Mutational analysis of a nanobody designed against a DUF2147 protein

The target was a DUF2147 domain-containing protein from Bacteroidota. The site spanned several strands and their adjoining loops, a surface of acidic, basic and aromatic side chains.

Target sequence: MKAVSILVLLLATFTLQAQDIFGKWKTIDDNTGKPRSVVEIYEKDGKAYGKILKLFREPGEDPDPICDECTDYRKNQRVIGMTIITDMVRDGDEWEDGEILDPENGKVYDCKLWVEDGKLKVRGYVAFFFRTQTWLPYTGE

Starting nanobody (VHH, 115 residues): QVQLQESGGGLVQPGGSLRLSCAASGSISSKYSRGWYRQPPGKQREWVATILSGGLTLYADSVKGRFAISRDNAKNTVYLQMNDLKPEDTAVYYCNAKRRNKHSWGQGTQVTVSS

This is the structural model for those sequences.
């Protein structure tokens, strides 16, 4: 008698999908490699926006800072809860034509966003130059 | 350069309403945000409301639920509907247009809330 083993193959239909820019992202300080904040990117009326949900504070730092260097509606407002990415417009797999604020110096830059290898690329423009940061998926606290 | 002109200020009783207008002239692109600030007597200018270029509206806590900012793109005009006015809303109201780090300001319109 030949034993017939029935193998029940449980197929996890986990398809690798291109991730859009929406969700929670951990921002990383380029100089120290340490996390700085959590930013949530969301869509409203066909535009994308980004809001700071959380700051990663070192001992002795202000746990609830304000943007005292800002020059617009964000001046002297709490950084936690602040909208720092505004008015982004979809262009294919990228988002552009919007702005990003650096709440540490109060400066606003033109912005481009895209996802590459499951990481968010955030490009800010300064005159003729640009700088691209990489933000990581945030899955917890 | 963008030029801004406020109108609609005046004297109103507590609990009353006013609608401020801010007409823009010159080259104003779709990327400008528009807003309202106010300067109460003897105090520094403070933010009131903003409408971002994409249409998102934002309000200072002191006016949330009472004031509404809106925009008419055909007229290059933003409005501030002010309801349930209180004496502490007394100020010179300035409209603002902003692109990146550059601001344009109107000359201001007086709003006085008094018996």
């Amino acid at each position: 008698m030949k034993a017939v083993s029935i193998l029940v193959l449980l197929l996890a239909t986990f398809t690798l999908q291109a991730q859009d820019i929406f969700g929670k992202w951990k921002t990383i300080d380029d100089n120290t490699g340490k996390p700085r904040s959590v930013v949530e990117i969301y869509e409203k009326d066909g535009k994308a926006y980004g809001k700071i949900l959380k700051l990663f504070r070192e001992p002795g730092e202000d746990p609830d800072p304000i943007c005292d260097e800002c020059t617009d509606y964000r001046k002297n407002q709490r950084v936690i809860g602040m909208t720092i990415i505004t008015d982004m417009v979809r262009d294919g797999d990228e988002w552009e034509d919007g702005e990003i604020l650096d709440p540490e110096n109060g400066k606003v830059y033109d912005c481009k966003l895209w996802v590459e290898d499951g990481k968010l690329k955030v490009r800010g423009y300064v005159a003729f130059f640009f700088r691209t940061q990489t933000w990581l998926p945030y899955t917890g606290e | 350069q963008v030029q801004l002109q406020e109108s609609g200020g005046g004297l109103v009783q507590p609990g009353g309403s006013l609608r401020l207008s801010c007409a823009a002239s010159g080259s104003i692109s779709s990327k400008y945000s528009r807003g309202w600030y106010r300067q109460p007597p003897g105090k520094q200018r403070e933010w009131v409301a903003t409408i971002l270029s994409g249409g998102l509206t934002l309000y200072a806590d002191s006016v949330k639920g009472r004031f509404a900012i809106s925009r008419d793109n055909a007229k290059n005009t933003v409005y501030l509907q002010m309801n349930d006015l209180k004496p502490e809303d007394t100020a010179v109201y300035y409209c603002n247009a902003k692109r990146r780090n550059k601001h344009s300001w109107g000359q201001g319109t007086q709003v006085t809330v008094s018996s």

All structures and binding outcomes were computed predictions, and none was measured experimentally. Numbering was sequential along each chain and followed no antibody scheme. Each mutant was built from and compared with the best design so far, termed the reference.

In the starting model, binder W47, T50, L52 and L58 gathered around Y73 in a target loop, while CDR2 residues S53 and G54 hydrogen-bonded to target D87. K31 in CDR1 paired with target D97, and CDR3 reached target T71, D72, E99, V108 and D110.

The predicted affinity of the K31->Y/G54->I mutant fell sharply. The model could not place it reliably, so its new contacts were unknown. Tyrosine removed the charge that had paired with target D97, and isoleucine may have crowded the backbone hydrogen bond from binder G54 to target D87.

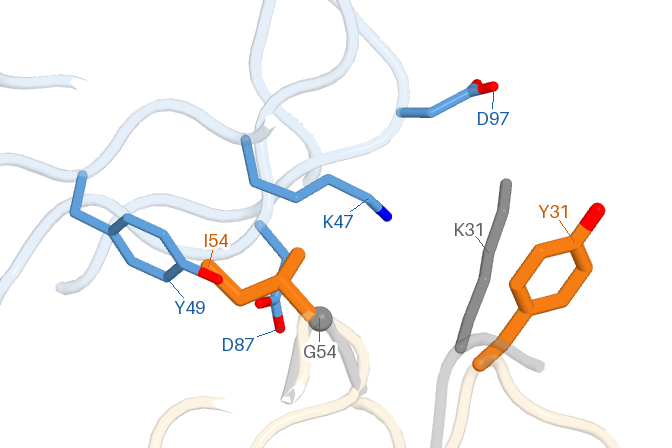
K31->Y/G54->I overlaid on the reference pose, with old side chains in gray, new ones in orange and target K47, Y49, D87 and D97 in blue. Each close-up shows one of several predicted models, with close polar atoms joined by dashes; some don't hold up in repeat predictions, and the text doesn't count them.

S53->G/L58->I strengthened predicted binding, and this mutant became the reference. Binder G53 gave up the serine's side-chain hydrogen bond to target D87 but kept the backbone one, and I58 lay against target Y73 as leucine had. These contacts did not explain the gain, which could have come from either CDR2 mutation.

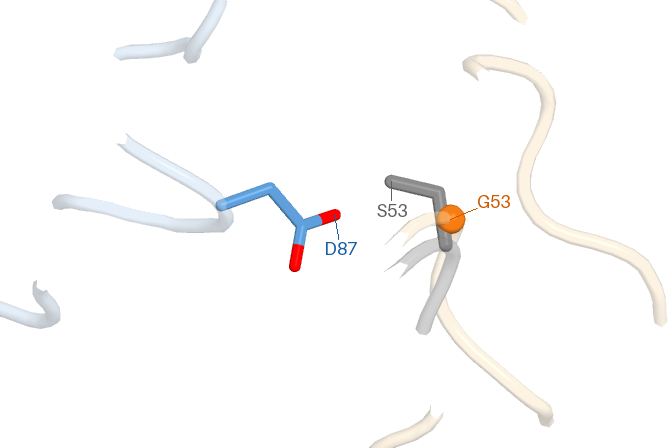
S53->G beside target D87.

When the binder took on L52->R/N101->D, the result was a large loss of predicted binding. No dependable complex emerged. In the reference, L52 in CDR2 rested on target T86, and N101 in CDR3 touched target K107 and hydrogen-bonded to the backbone of target V108. A charge may have been poorly accommodated at either position.

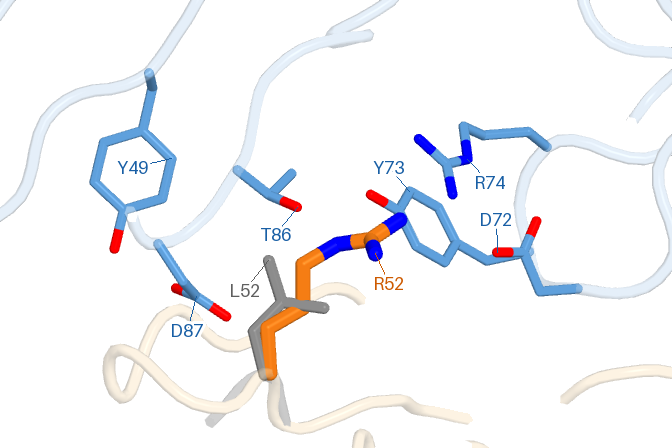
L52->R overlaid on the reference pose near target Y49, Y73, T86 and D87.

For L52->N/L56->K, the predicted outcome was a large loss of affinity, with no credible binding geometry. Both CDR2 leucines became polar, probably sacrificing their packing against target T86 and K44, respectively. The new lysine may also have been repelled by target K44.

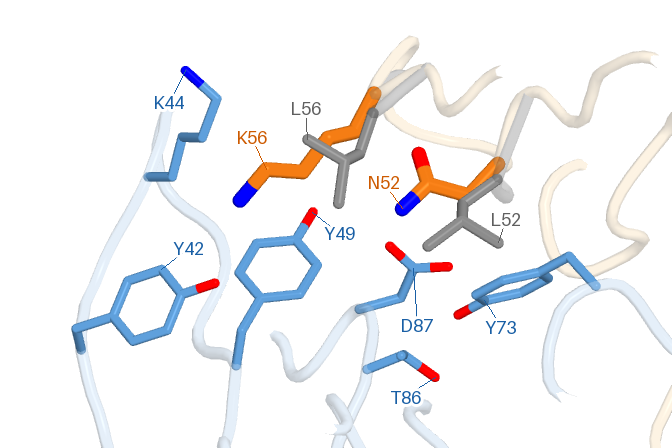
L52->N/L56->K overlaid on the reference pose near target K44, Y49, Y73 and T86.

Introducing L56->V/N101->S produced a decline in predicted binding. Binder V56 still met target K44 and added Y49, but the shorter S101 lost the hydrogen bond to the target V108 backbone. Binder H103 also lost its side-chain contacts with target T71. Loosening along CDR3 may have outweighed new contacts elsewhere, including those of binder L52 and G54 with target Y49.

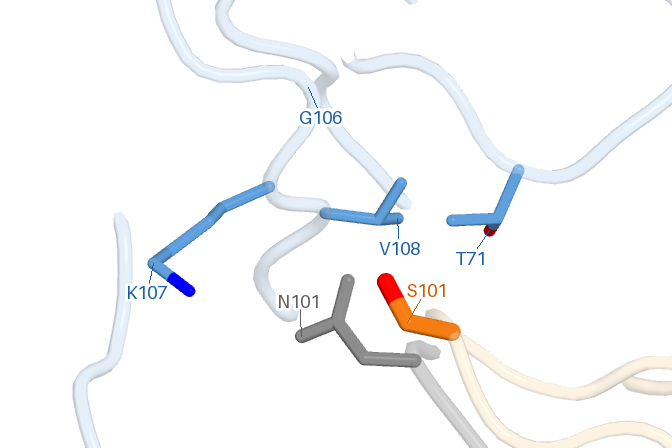
N101->S beside target T71, G106, K107 and V108.

The computed affinity of the L52->R/R99->S mutant dropped steeply, and its position on the target was uncertain. Arginine replaced the leucine lying against target T86, while serine removed the CDR3 charge that had bridged to target E99 and D110. Either change could have accounted for the loss.

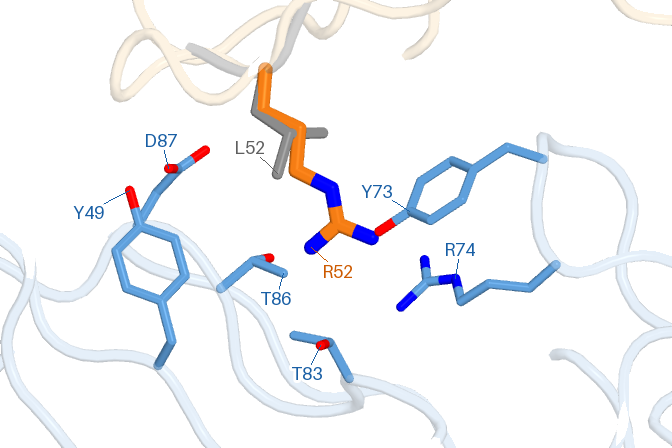
L52->R overlaid on the reference pose near target Y73, R74, T83 and T86.

G54->Q/R99->S greatly weakened predicted binding and left no well-defined complex. The charge facing target E99 and D110 was again removed, this time with binder L52 intact. However, glutamine also added bulk where the binder backbone approached target D87, so the cost of R99->S was not isolated.

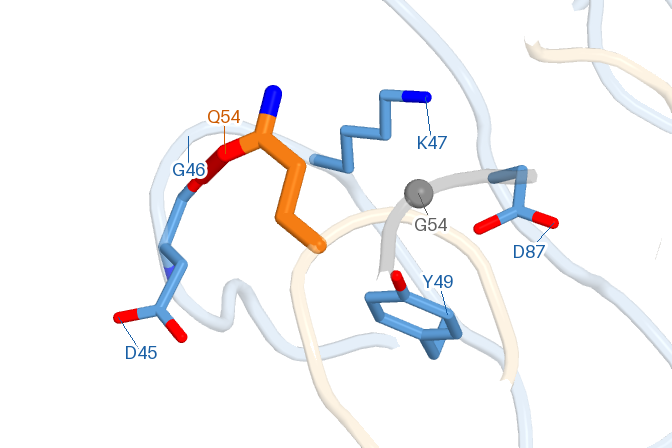
G54->Q beside target D45, K47, Y49 and D87.

With K31->R/K98->I in the binder, the result was a loss of predicted binding. R31 only grazed target D87 and D97, whereas lysine had formed a salt bridge with D97. In CDR3, I98 stayed against target D72 but could not pair with its charge. Losing these ionic interactions together was a plausible cause.

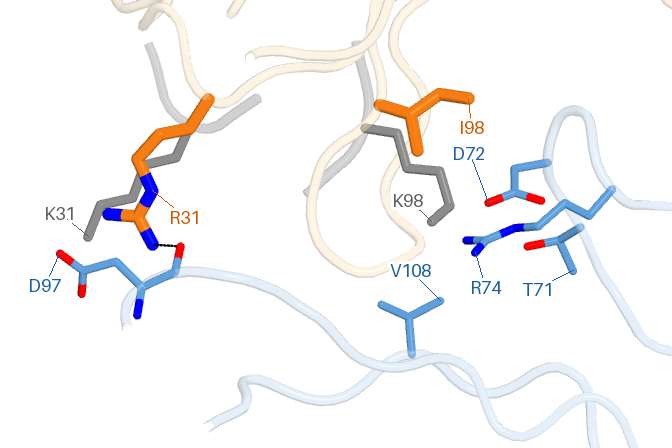
K31->R/K98->I with target D72, R74 and D97.

For I58->V/N101->R, the prediction was a large drop in affinity. Binder V58 remained against target Y73, but R101 scarcely reached target V108 and lost the hydrogen bond to its backbone. The salt bridge from binder R99 to target D110 also disappeared, suggesting that the long arginine had unsettled CDR3.

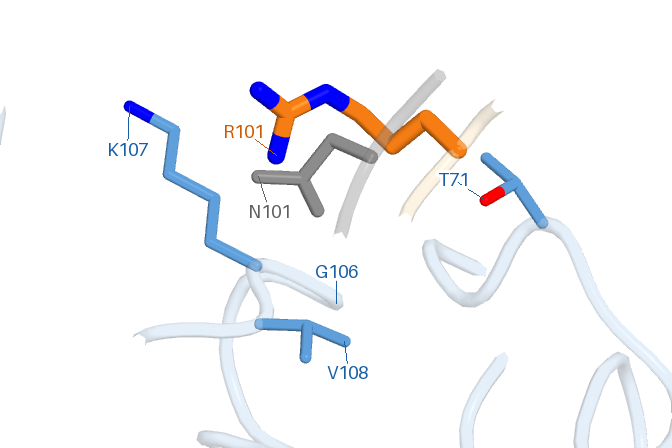
N101->R beside target T71, G106, K107 and V108.

Introducing G53->H/R99->Y brought a steep decline in modelled binding. Binder H53 contacted target D87 through its side chain, replacing the glycine's backbone hydrogen bond. Y99 made only marginal contact with target E99 and D110, consistent with a neutral ring being a poor substitute for arginine beside these acids.

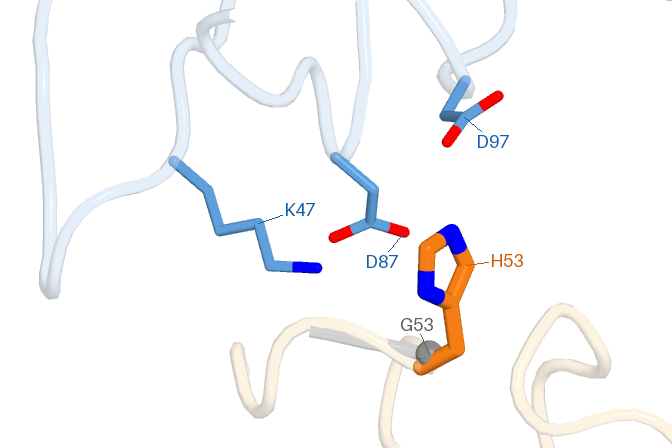
G53->H beside target K47, D87 and D97.

The predicted affinity of the R99->H/N101->H mutant decreased. Binder H99, shorter than arginine and mostly uncharged, lost the salt bridges to target E99 and D110. H101 gave up target K107 and V108 and found no lasting partner. New framework contacts, from binder Y37 to target Y73 and from binder W47 to target Q77, apparently did not compensate.

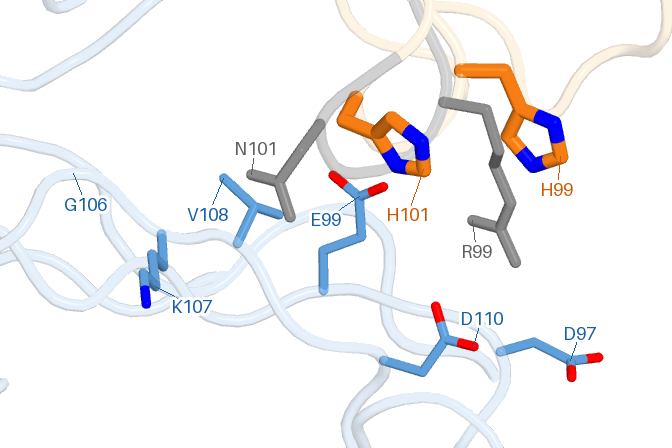
R99->H/N101->H with target E99, K107, V108 and D110.

K98->Q/R100->G left predicted binding about unchanged, and the reference was retained. The salt bridges from binder K98 to target D72 and from binder R100 to target D110 were lost, but G100 kept the backbone hydrogen bond to target E99. These bridges may have contributed little overall. Alternatively, their loss was offset by relief of repulsion from target R74 and by new packing of binder R99 against target E99.

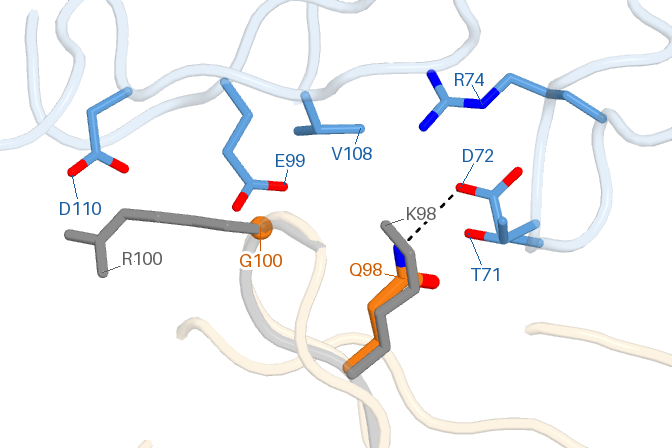
K98->Q/R100->G with target D72, R74, E99 and D110.

When the binder carried L56->D/N101->Q, the result was a large loss of predicted binding, and the model settled on no reliable arrangement. Aspartate might have complemented the charge of target K44, but it lacked the nonpolar surface that leucine had laid against that residue. Glutamine preserved the amide of binder N101, although its extra length may have misaligned it with the target V108 backbone.

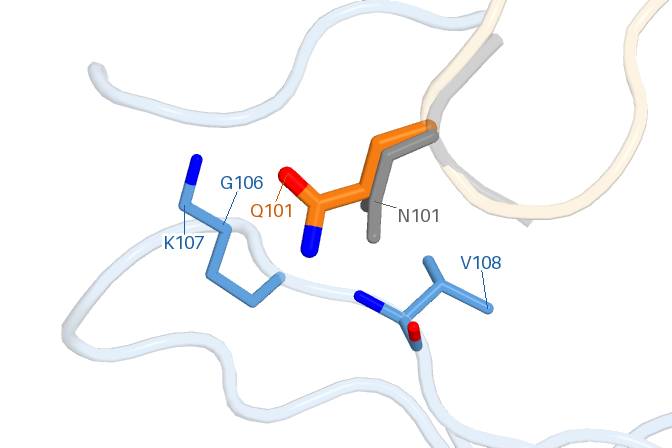
N101->Q overlaid on the reference pose near target G106, K107 and V108.

For K31->R/I58->F, the predicted outcome was a gain of affinity, and this mutant, which retained G53, became the reference. Binder F58 kept the contact with target Y73 and extended to T83, while binder L52 gained packing against target Y49. R31 lay against target D97 without the former salt bridge. Broader packing by the aromatic ring was the likelier explanation, although neither mutation was tested alone.

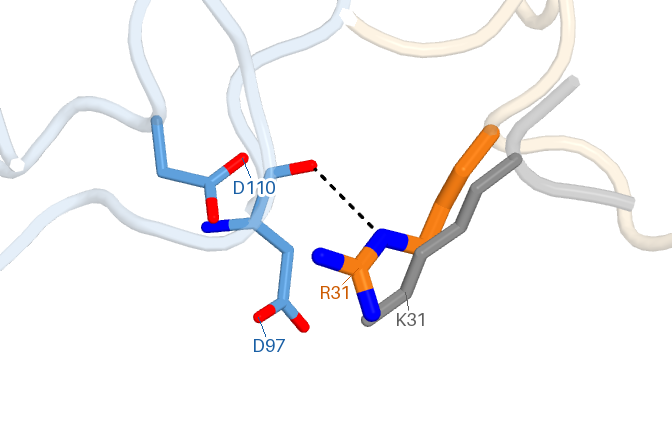
K31->R with target D97 and D110.

The predicted affinity of the R31->K/K98->F mutant was roughly maintained, and the reference stood. The restored K31 only brushed target D97. F98 rested on target D72, losing the salt bridge but also the like-charge approach to target R74, effects that may have cancelled. The result suggested that neither binder R31 nor K98 was essential in this background.

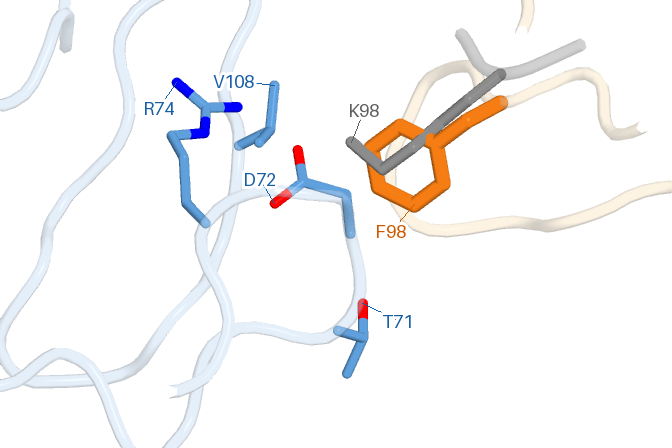
K98->F beside target T71, D72, R74 and V108.

G54->V/F58->W severely weakened predicted binding, and the mutant could not be positioned with confidence. Like the isoleucine and glutamine tried at binder position 54, valine may have obstructed the backbone's approach to target D87. Tryptophan may also have been too large for the space beside target Y73 and T83.

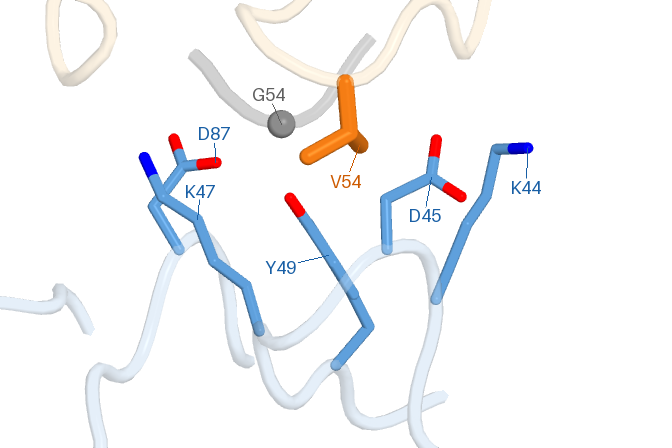
G54->V overlaid on the reference pose near target K44, K47, Y49 and D87.

When the binder took on R100->T/N101->K, the result was a loss of predicted binding. T100 kept the backbone hydrogen bond to target E99 but lost the salt bridge to D110, and K101 no longer held target V108. Binder H103 lost its contacts with target T71 and D72, although binder S30 gained hydrogen bonding to target K47. Because removing the R100 side chain had been tolerated earlier, N101->K was the more probable cause.

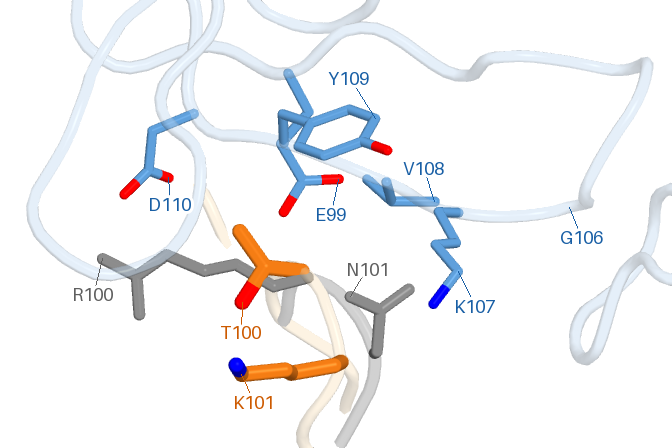
R100->T/N101->K with target E99, K107, V108 and D110.

The best design overall was the K31->R/I58->F mutant, which differed from the start by K31->R/S53->G/L58->F. It was predicted to bind far better than the starting nanobody, and its interface was modelled with confidence.

Final sequence: QVQLQESGGGLVQPGGSLRLSCAASGSISSRYSRGWYRQPPGKQREWVATILGGGLTFYADSVKGRFAISRDNAKNTVYLQMNDLKPEDTAVYYCNAKRRNKHSWGQGTQVTVSS

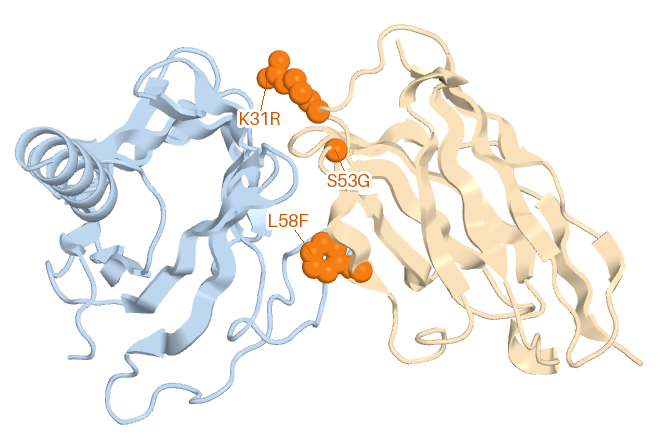
The final complex, with the target in pale blue, the binder in pale orange and side chains that differ from the start as orange spheres.

Because all mutations were made in pairs, the preferences of individual positions remained inferences. The predictions favored a hydrophobic binder surface around target Y73, formed by W47, T50, L52 and F58, with L52 also covering target Y49 and T86, and L56 lying against target K44 and Y49. At binder position 58, isoleucine and then phenylalanine accompanied gains, whereas valine and tryptophan accompanied large losses. Glycine was favored at binder positions 53 and 54, where the backbone itself engaged target D87.

In CDR3, the predictions favored the long, positive R99 for pairing with target E99 and D110, and the short amide of N101 for hydrogen bonding to the target V108 backbone. Every mutant that replaced either residue fared worse. Binder positions 31, 98 and 100 were more permissive, although K31->R/K98->I showed that not every combination was tolerated. The binder changes to avoid, according to the predictions, were polar or charged residues at 52 and 56, bulky residues at 53 and 54, loss of the positive charge at 99, and replacement of the asparagine at 101.